The target is a Cupin 2 conserved barrel domain-containing protein from the Parcubacteria group.

Target sequence: MESKEQKIEELKQKGYDPVYVWDAEPNEEDPDHTHPFDTHLIILGGEIEIRMENKSIILQSGNVIDILREKVHYGKAGIQGCRYIVAEKH

Starting antibody Fv, numbered sequentially along each chain (H: marks heavy, L: light; target residues are unprefixed): VH: EVQLQQSGAEIVRSGASVKLSCAASGFTITYTRMHWVKQRPEQGLEWIGWIAPRRGYTAYAPKFQGKATMTADTSSNTAYLQLSRLTSEDTAVYFCNGTSHDSDDELTDYWGQGTTLTVSS VL: DVLMTQTPLSLPVSLGDQASISCRSSQSLDNSHSGHNLEWYLQKPGQSPKLLIYKYPIRASGVPDRFSGSGSGTDFTLKISRVEAEDLGVYYCFQRTYPPHTFGGGTKLEIK

Co-folded model of the target and the binder:
């Protein structure tokens, strides 16, 4: 079973920089926005809703998602919060 | 080795604004939450809010909405707290607080030394 | 807002006594994916707060094992098995689960 540290190291070797863990608070909301970089998320615990192109998906532990640069997206952590790896490719 | 170095004591007139600083060394504030805490003379601790520089987020306790503005400069690794329309109620020691980002199981908690703000008539 | 109620407000002790400080939250602080985000701090006069317990009940690095935490949900206790002079000061509990994050009112541990 791959540890959090192993996942982070693998992402760095694939050219992601930075790679960090974010521990979102219960119901923490990230209103619609974009980034000038690609983002890879790996959910470690809890859940988070990600909405893009008017479609929503609920992500839970072990789920991953890629958010390409300039893609408008919204996020909301569940009622118990959400812990996830954030990896950026610039 | 990790330090949060806060700016020196301030004496400021009522009605003015002040900007307090908290410079970090030994870790980067960019990927963390930096908290601010108020302590009035001989009173308890009060959470003001946090700023997450990379995420571009802030959260404020309702009491401090409109009173406090938190910003950060990632290039200087420094967090800031601005307080506006100062009154005697703002006379307090202000602490910054941050935590190490890289491990859920090995939390290291860092506090600045505090900045004393005195609001004069 | 989550209210944090500490008791007692003042706890006079003799050195070597066992001490217990209670913190009660107005809402459960249980969190199924990360545990409790409840912390204990000691603040000595003229100093910044020093972390004792985090992600309840994990003891912070460098904190003596005479400090321990028990409880869950809404009720939390900090215990000091044998009070030493360096333990005197004001203890605060602090919850980070629900914004706005809130401190308890403090408990002053002092010599009888």

All structures and binding outcomes here are computed predictions, not measurements.

## Step 1: Tryptophans and an aspartate

One would expect the H:R54W, H:R55W, L:S32D, L:P99W variant to bind far more weakly than the starting design, our incumbent. Originally, H:Arg54 forms a salt bridge with Glu88, H:Arg55 hydrogen-bonds to Tyr20 and Tyr84, L:Ser32 bonds to Gln80, and L:Pro99 touches Glu25. The variant has no reliable pose, so its contacts cannot explain the drop.

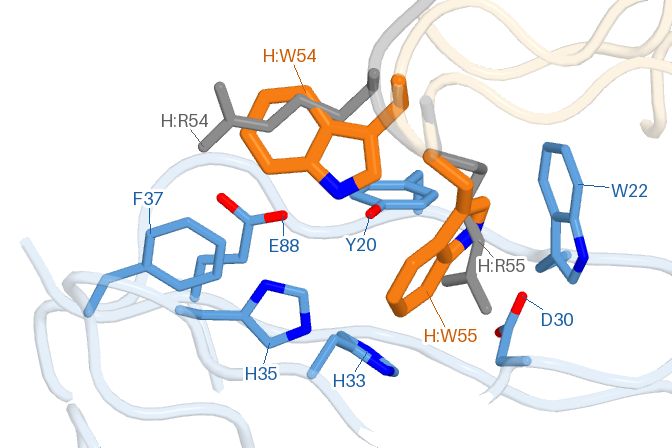
H:R54W and H:R55W near Tyr20, Trp22 and Glu88, with old side chains gray, new ones orange and target residues blue. In every panel, a dashed line is a polar contact in that particular model; the description keeps to bonds found in a majority of the models.

## Step 2: Serine in CDR-H2

H:R54S is modeled next and appears to leave binding essentially unaffected. Serine gives up the Glu88 salt bridge and only grazes Tyr20, but new bridges from H:Asp105 to Lys4 and Arg83 may compensate. The incumbent stays.

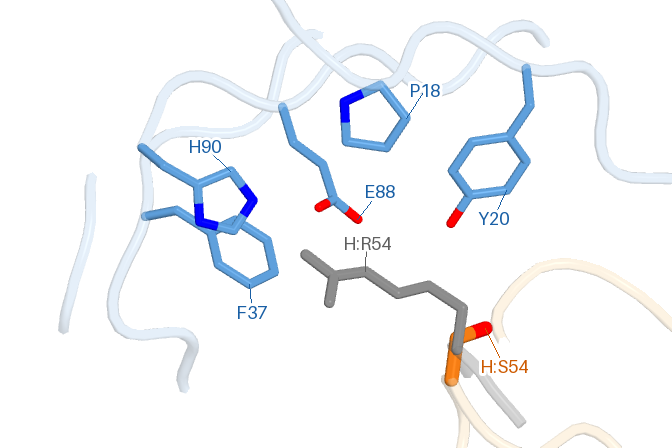
H:R54S near Tyr20 and Glu88.

## Step 3: Two charge changes

Binding-wise, the H:T32K, H:R55D variant is predicted to be about unchanged, and is not adopted. H:Lys32 has no lasting contact. H:Asp55 trades arginine's aromatic partners for a hydrogen bond to His35, close to the like-charged Asp30. New H:His101 contacts with Trp22 and Asp23 may offset this.

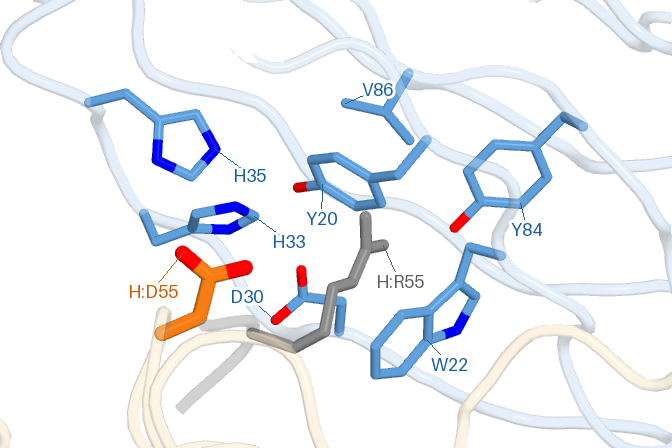
H:R55D near Tyr20, Asp30 and His35.

## Step 4: Phenylalanine and glycine

One would expect H:A52F with L:S32G to bind more weakly than the incumbent. The phenylalanine extends alanine's Trp22 contact to Tyr20, but H:Arg55 loses Trp22 and Tyr84, suggesting crowding. Glycine also removes the hydrogen bond to Gln80, so either mutation could be responsible.

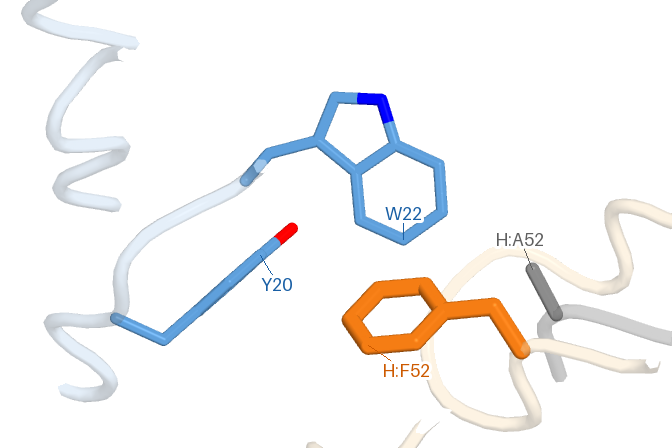
H:A52F beside Tyr20 and Trp22.

## Step 5: Changes in four loops

Modeled together, H:R55L, H:D102Y, L:S34K and L:P99V appear to impair binding severely. Leucine keeps the Trp22 contact but cannot make arginine's hydrogen bonds, a plausible cost. H:Tyr102 only brushes the target, L:Lys34 reaches Asp23, and L:Val99 still touches Glu25.

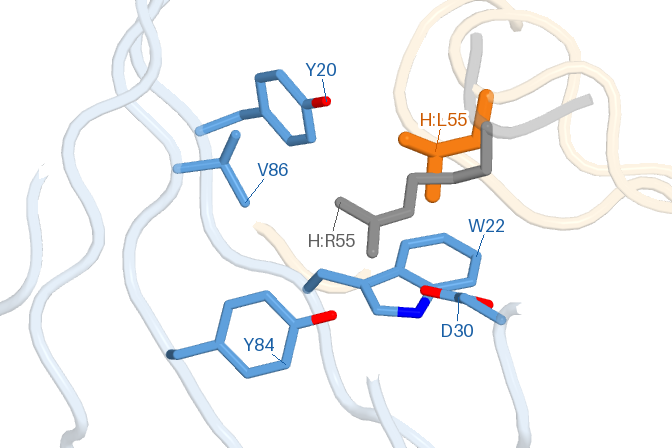
H:R55L near Tyr20, Trp22 and Tyr84.

## Step 6: Moving a proline

Binding-wise, the H:T32N, H:A52P, H:Y57R, L:P99M variant is predicted to be greatly impaired. H:Asn32 and H:Pro52 meet Trp22 much as their predecessors do. Although arginine might seem suited to this acidic surface, H:Arg57 rests against Pro31, forfeiting tyrosine's contacts with Glu28 and Asp30. L:Met99 disengages from Glu25, and H:Trp50 loses its hydrogen bond there.

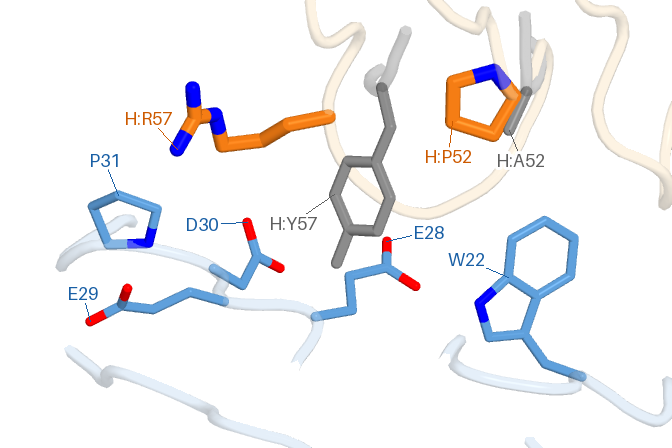
H:Y57R and H:A52P near Trp22, Glu28, Asp30 and Pro31.

## Step 7: Glutamate in CDR-H2

One would expect H:R55E alone to bind far more weakly than the incumbent. No dependable pose emerges. Losing arginine's contacts with Tyr20, Trp22 and Tyr84 may matter, but charge reversal is an incomplete explanation, since aspartate is tolerated here alongside H:T32K.

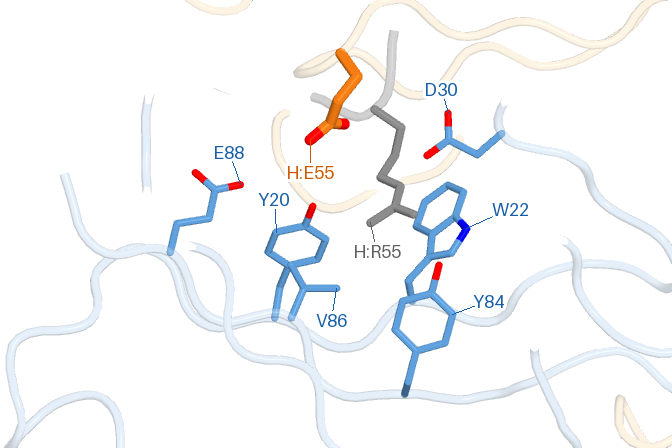
H:R55E, overlaid on the incumbent's pose, near Tyr20, Trp22, Asp30 and Tyr84.

## Step 8: Ring exchanges

The pair H:Y31H and L:P99Y appears to impair binding in the model. Histidine preserves tyrosine's contacts with Pro18 and Tyr20, and L:Tyr99 gains a hydrogen bond to Glu25. Nearby, H:Trp50 shifts its packing from Glu25 to Glu28, which H:Tyr57 releases. These contacts offer no clear cause.

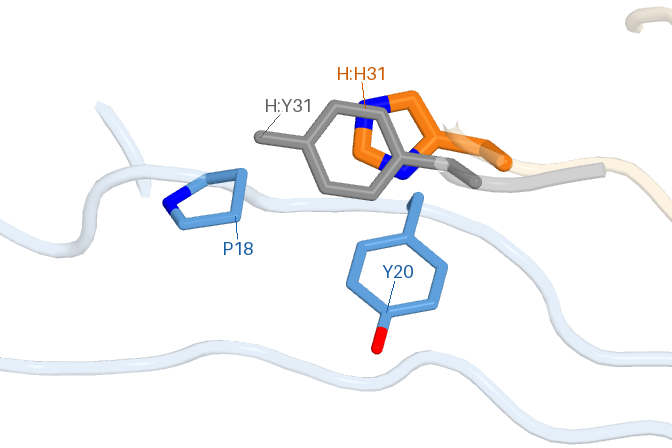
H:Y31H against Pro18 and Tyr20.

## Step 9: Leucine and tryptophan

Binding-wise, the H:S103L, L:H33W variant is predicted to be improved, and becomes the incumbent. Where serine merely skims Lys4, H:Leu103 meets the hydrophobic Ile8. L:Trp33 keeps histidine's hydrogen bond to the Gln80 backbone and its cover of Gly45, Gly46 and Gly81, while extending to Cys82 and Arg83. Glycines leave backbone exposed, which probably suits a broad, flat ring. H:His101 also engages Arg83, and neither mutation can be credited alone.

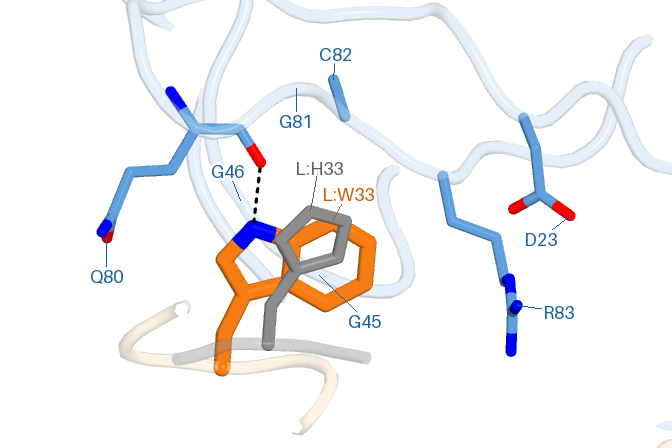
L:H33W near Gly45, Gly46 and Gln80 through Arg83.

## Step 10: Serines and phenylalanines

One would expect the H:T32S, H:Y57S, H:D102F, L:P99F variant to bind more weakly than the new incumbent. H:Ser32 remains marginal at Trp22, while H:Ser57 loses tyrosine's hydrogen bond to Asp30. H:Phe102 lacks the former backbone bond to Lys4, and L:Phe99 leaves Glu25. Neither added ring finds a substantial partner to repay these losses.

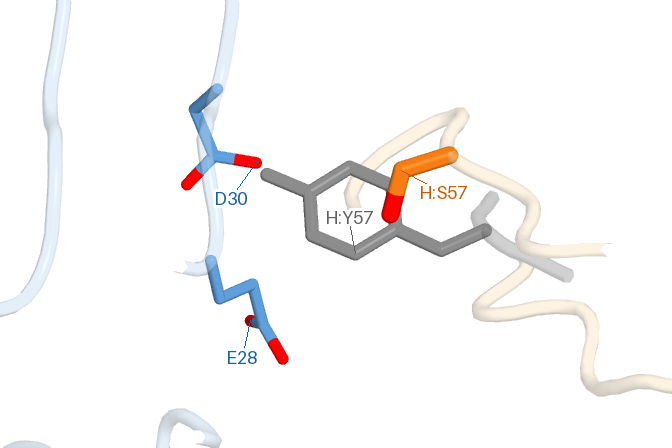
H:Y57S near Glu28 and Asp30.

## Step 11: Both CDR3 loops

Modeling H:D102G with L:T97N appears to leave binding about the same, so the incumbent stays. The backbone bond to Lys4 disappears, as does the H:Leu103 contact with Ile8, suggesting neither is essential. L:Asn97, like threonine, hardly reaches Pro26.

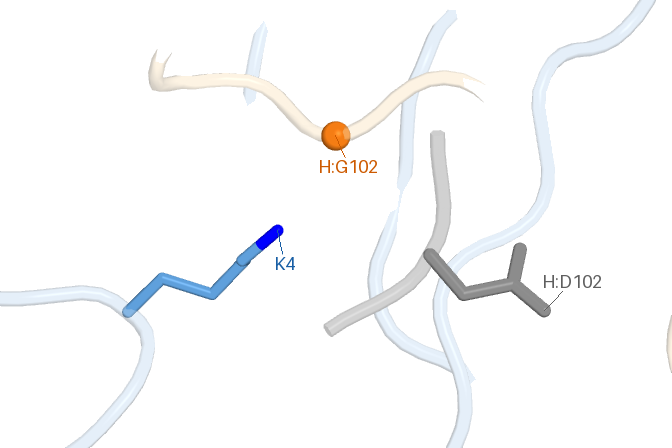
H:D102G near Lys4, with the old binder overlaid on the new pose.

## Step 12: Alanine in CDR-L3

Binding-wise, L:P99A is predicted to change little, and proline is retained. Alanine scarcely reaches Glu25, so proline's contact there probably contributes little. The larger replacements tried here all occur in weaker predicted binders, though never alone.

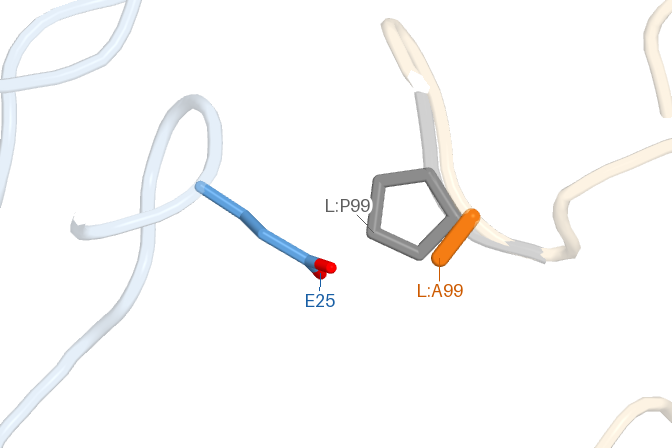
L:P99A beside Glu25.

## Step 13: A pair in CDR-H2

One would expect H:A52S with H:R55L to bind much more weakly than the incumbent. Both positions still touch Trp22, but the hydrogen bond to Tyr84 goes, and H:His101 releases Arg83. This echoes step 5, suggesting that hydrophobic contact alone serves H:55 poorly, although the serine could share the blame.

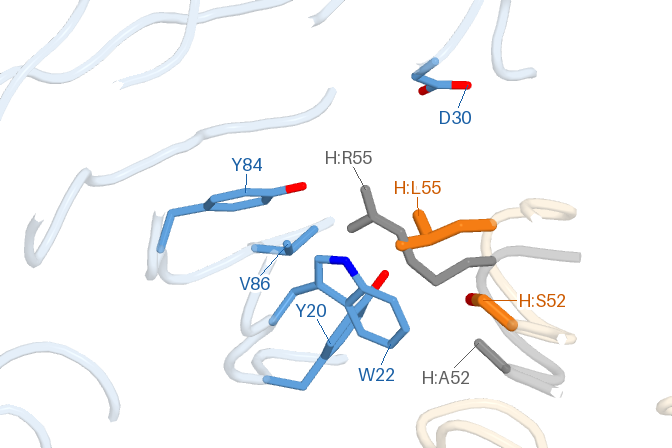
H:R55L and H:A52S near Tyr20, Trp22 and Tyr84.

## Step 14: Phenylalanine in CDR-H3

In the model, H:L103F appears to leave binding largely unaffected. The ring keeps Ile8 and adds Lys4, Val21 and Ile85, so the patch seems to accept extra bulk without rewarding it. Leucine stays.

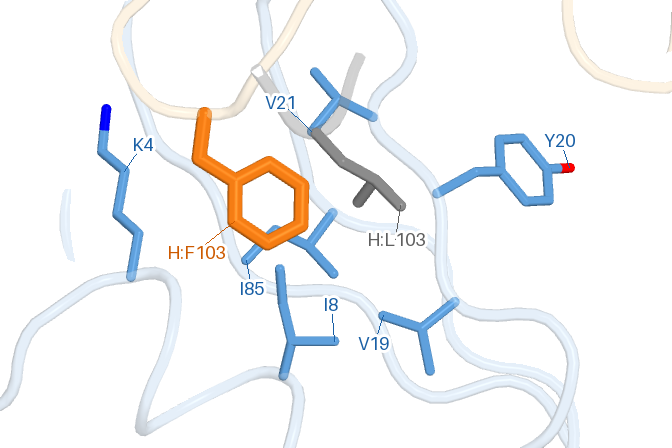
H:L103F near Lys4, Ile8, Val21 and Ile85, with the old binder overlaid on the new pose.

## Step 15: Tyrosine in CDR-H3

Binding-wise, H:H101Y is predicted to be an improvement, and is carried forward. Histidine hydrogen-bonds to Arg83; tyrosine drops that bond but lies against Val21, Asp23 and Arg83. H:Leu103 also gains Val19 and Tyr20. A better fit along this target strand probably outweighs H:Arg55 letting go of Trp22 and Tyr84.

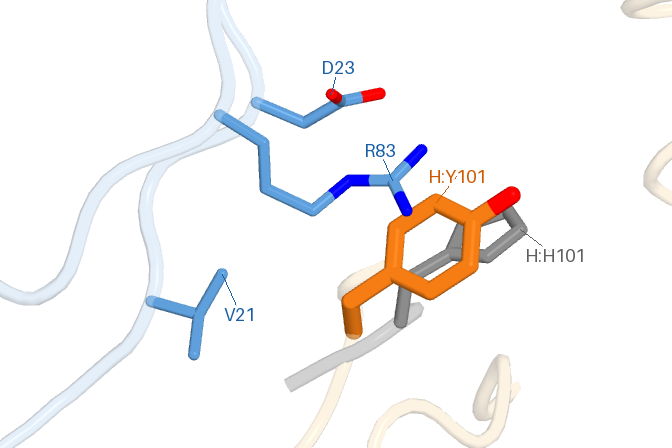
H:H101Y against Val21, Asp23 and Arg83.

## Step 16: Serine and methionine

One would expect H:T32S with H:L103M to bind more weakly than the updated incumbent. Serine, like threonine, only grazes Trp22. Methionine keeps Ile8 and Ile85 but exchanges Val19 and Tyr20 for Lys4 and Lys7, while H:Tyr101 loses Val21. Reduced contact with the strand may explain the decline, though H:T32S is never tested alone.

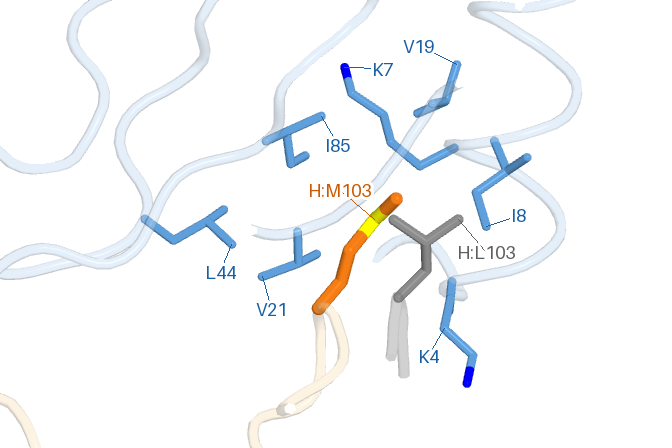
H:L103M near Lys4, Lys7, Ile8, Val19 and Ile85.

## Step 17: Removing a charge

H:D104S appears to have little effect on modeled binding, and is not kept. The aspartate bridges to Lys4 and Arg83 in the starting design, but has no persistent partner in the incumbent. Serine has none either, so there is apparently little to lose.

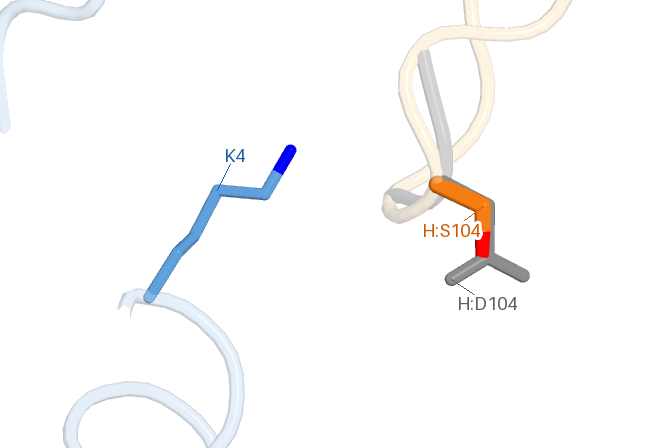
H:D104S near Lys4.

## Step 18: Valines and charges

Binding-wise, the H:A52V, L:N31R, L:S34D, L:T97V variant is predicted to be improved, and replaces the incumbent. L:Asp34 turns a glancing contact with Arg83 into a salt bridge. L:Arg31 keeps the bond to the Gln80 backbone and also lies along that residue, despite approaching the like-charged Arg83. L:Val97 settles against Pro26, and H:Val52 maintains the Trp22 contact. Charge pairing and nonpolar contact may both help, but their shares are unknown.

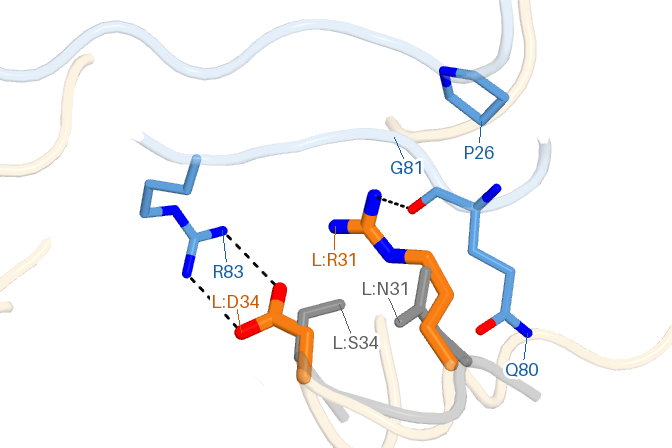
L:N31R and L:S34D near Gln80 and Arg83.

## The resulting design

The best design combines the mutations of steps 9, 15 and 18. It has a confidently modeled interface and is predicted to bind far better than the start.

Final sequence: VH: EVQLQQSGAEIVRSGASVKLSCAASGFTITYTRMHWVKQRPEQGLEWIGWIVPRRGYTAYAPKFQGKATMTADTSSNTAYLQLSRLTSEDTAVYFCNGTSYDLDDELTDYWGQGTTLTVSS VL: DVLMTQTPLSLPVSLGDQASISCRSSQSLDRSWDGHNLEWYLQKPGQSPKLLIYKYPIRASGVPDRFSGSGSGTDFTLKISRVEAEDLGVYYCFQRVYPPHTFGGGTKLEIK

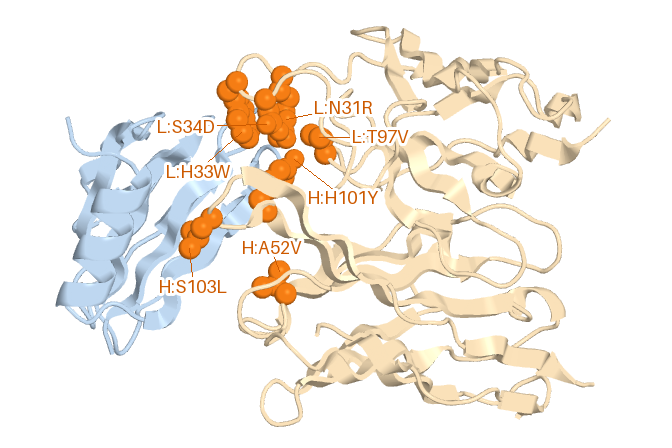
The final complex, with the target pale blue, the binder pale orange and mutated side chains as orange spheres.

The predictions favor hydrophobic and aromatic side chains along the target strand from Val19 to Asp23. Tyrosine at H:101, spanning Val21 to Arg83, is the one gain traced to a single mutation. Leucine or phenylalanine suits H:103 near Ile8 and Ile85, and alanine or valine fits H:52 against Trp22.

On the light chain, they favor a combination of tryptophan at L:33 over the glycine-rich patch, aspartate at L:34 facing Arg83, hydrogen bonds from L:31 and L:32 to Gln80, and valine at L:97 beside Pro26.

The acidic stretch from Glu25 to Asp30 is met by hydrogen-bond donors and positive charge: H:Arg33, H:Trp50, H:Tyr57, L:His101 and H:Arg55, which finally pairs with Asp30. By contrast, H:54, H:102 and H:104 tolerate small replacements.

The predictions argue most clearly against glutamate at H:55. Leucine there, bulk at H:52 or L:99, and loss of H:Tyr57 also look unfavorable, though that evidence comes only from combined mutations.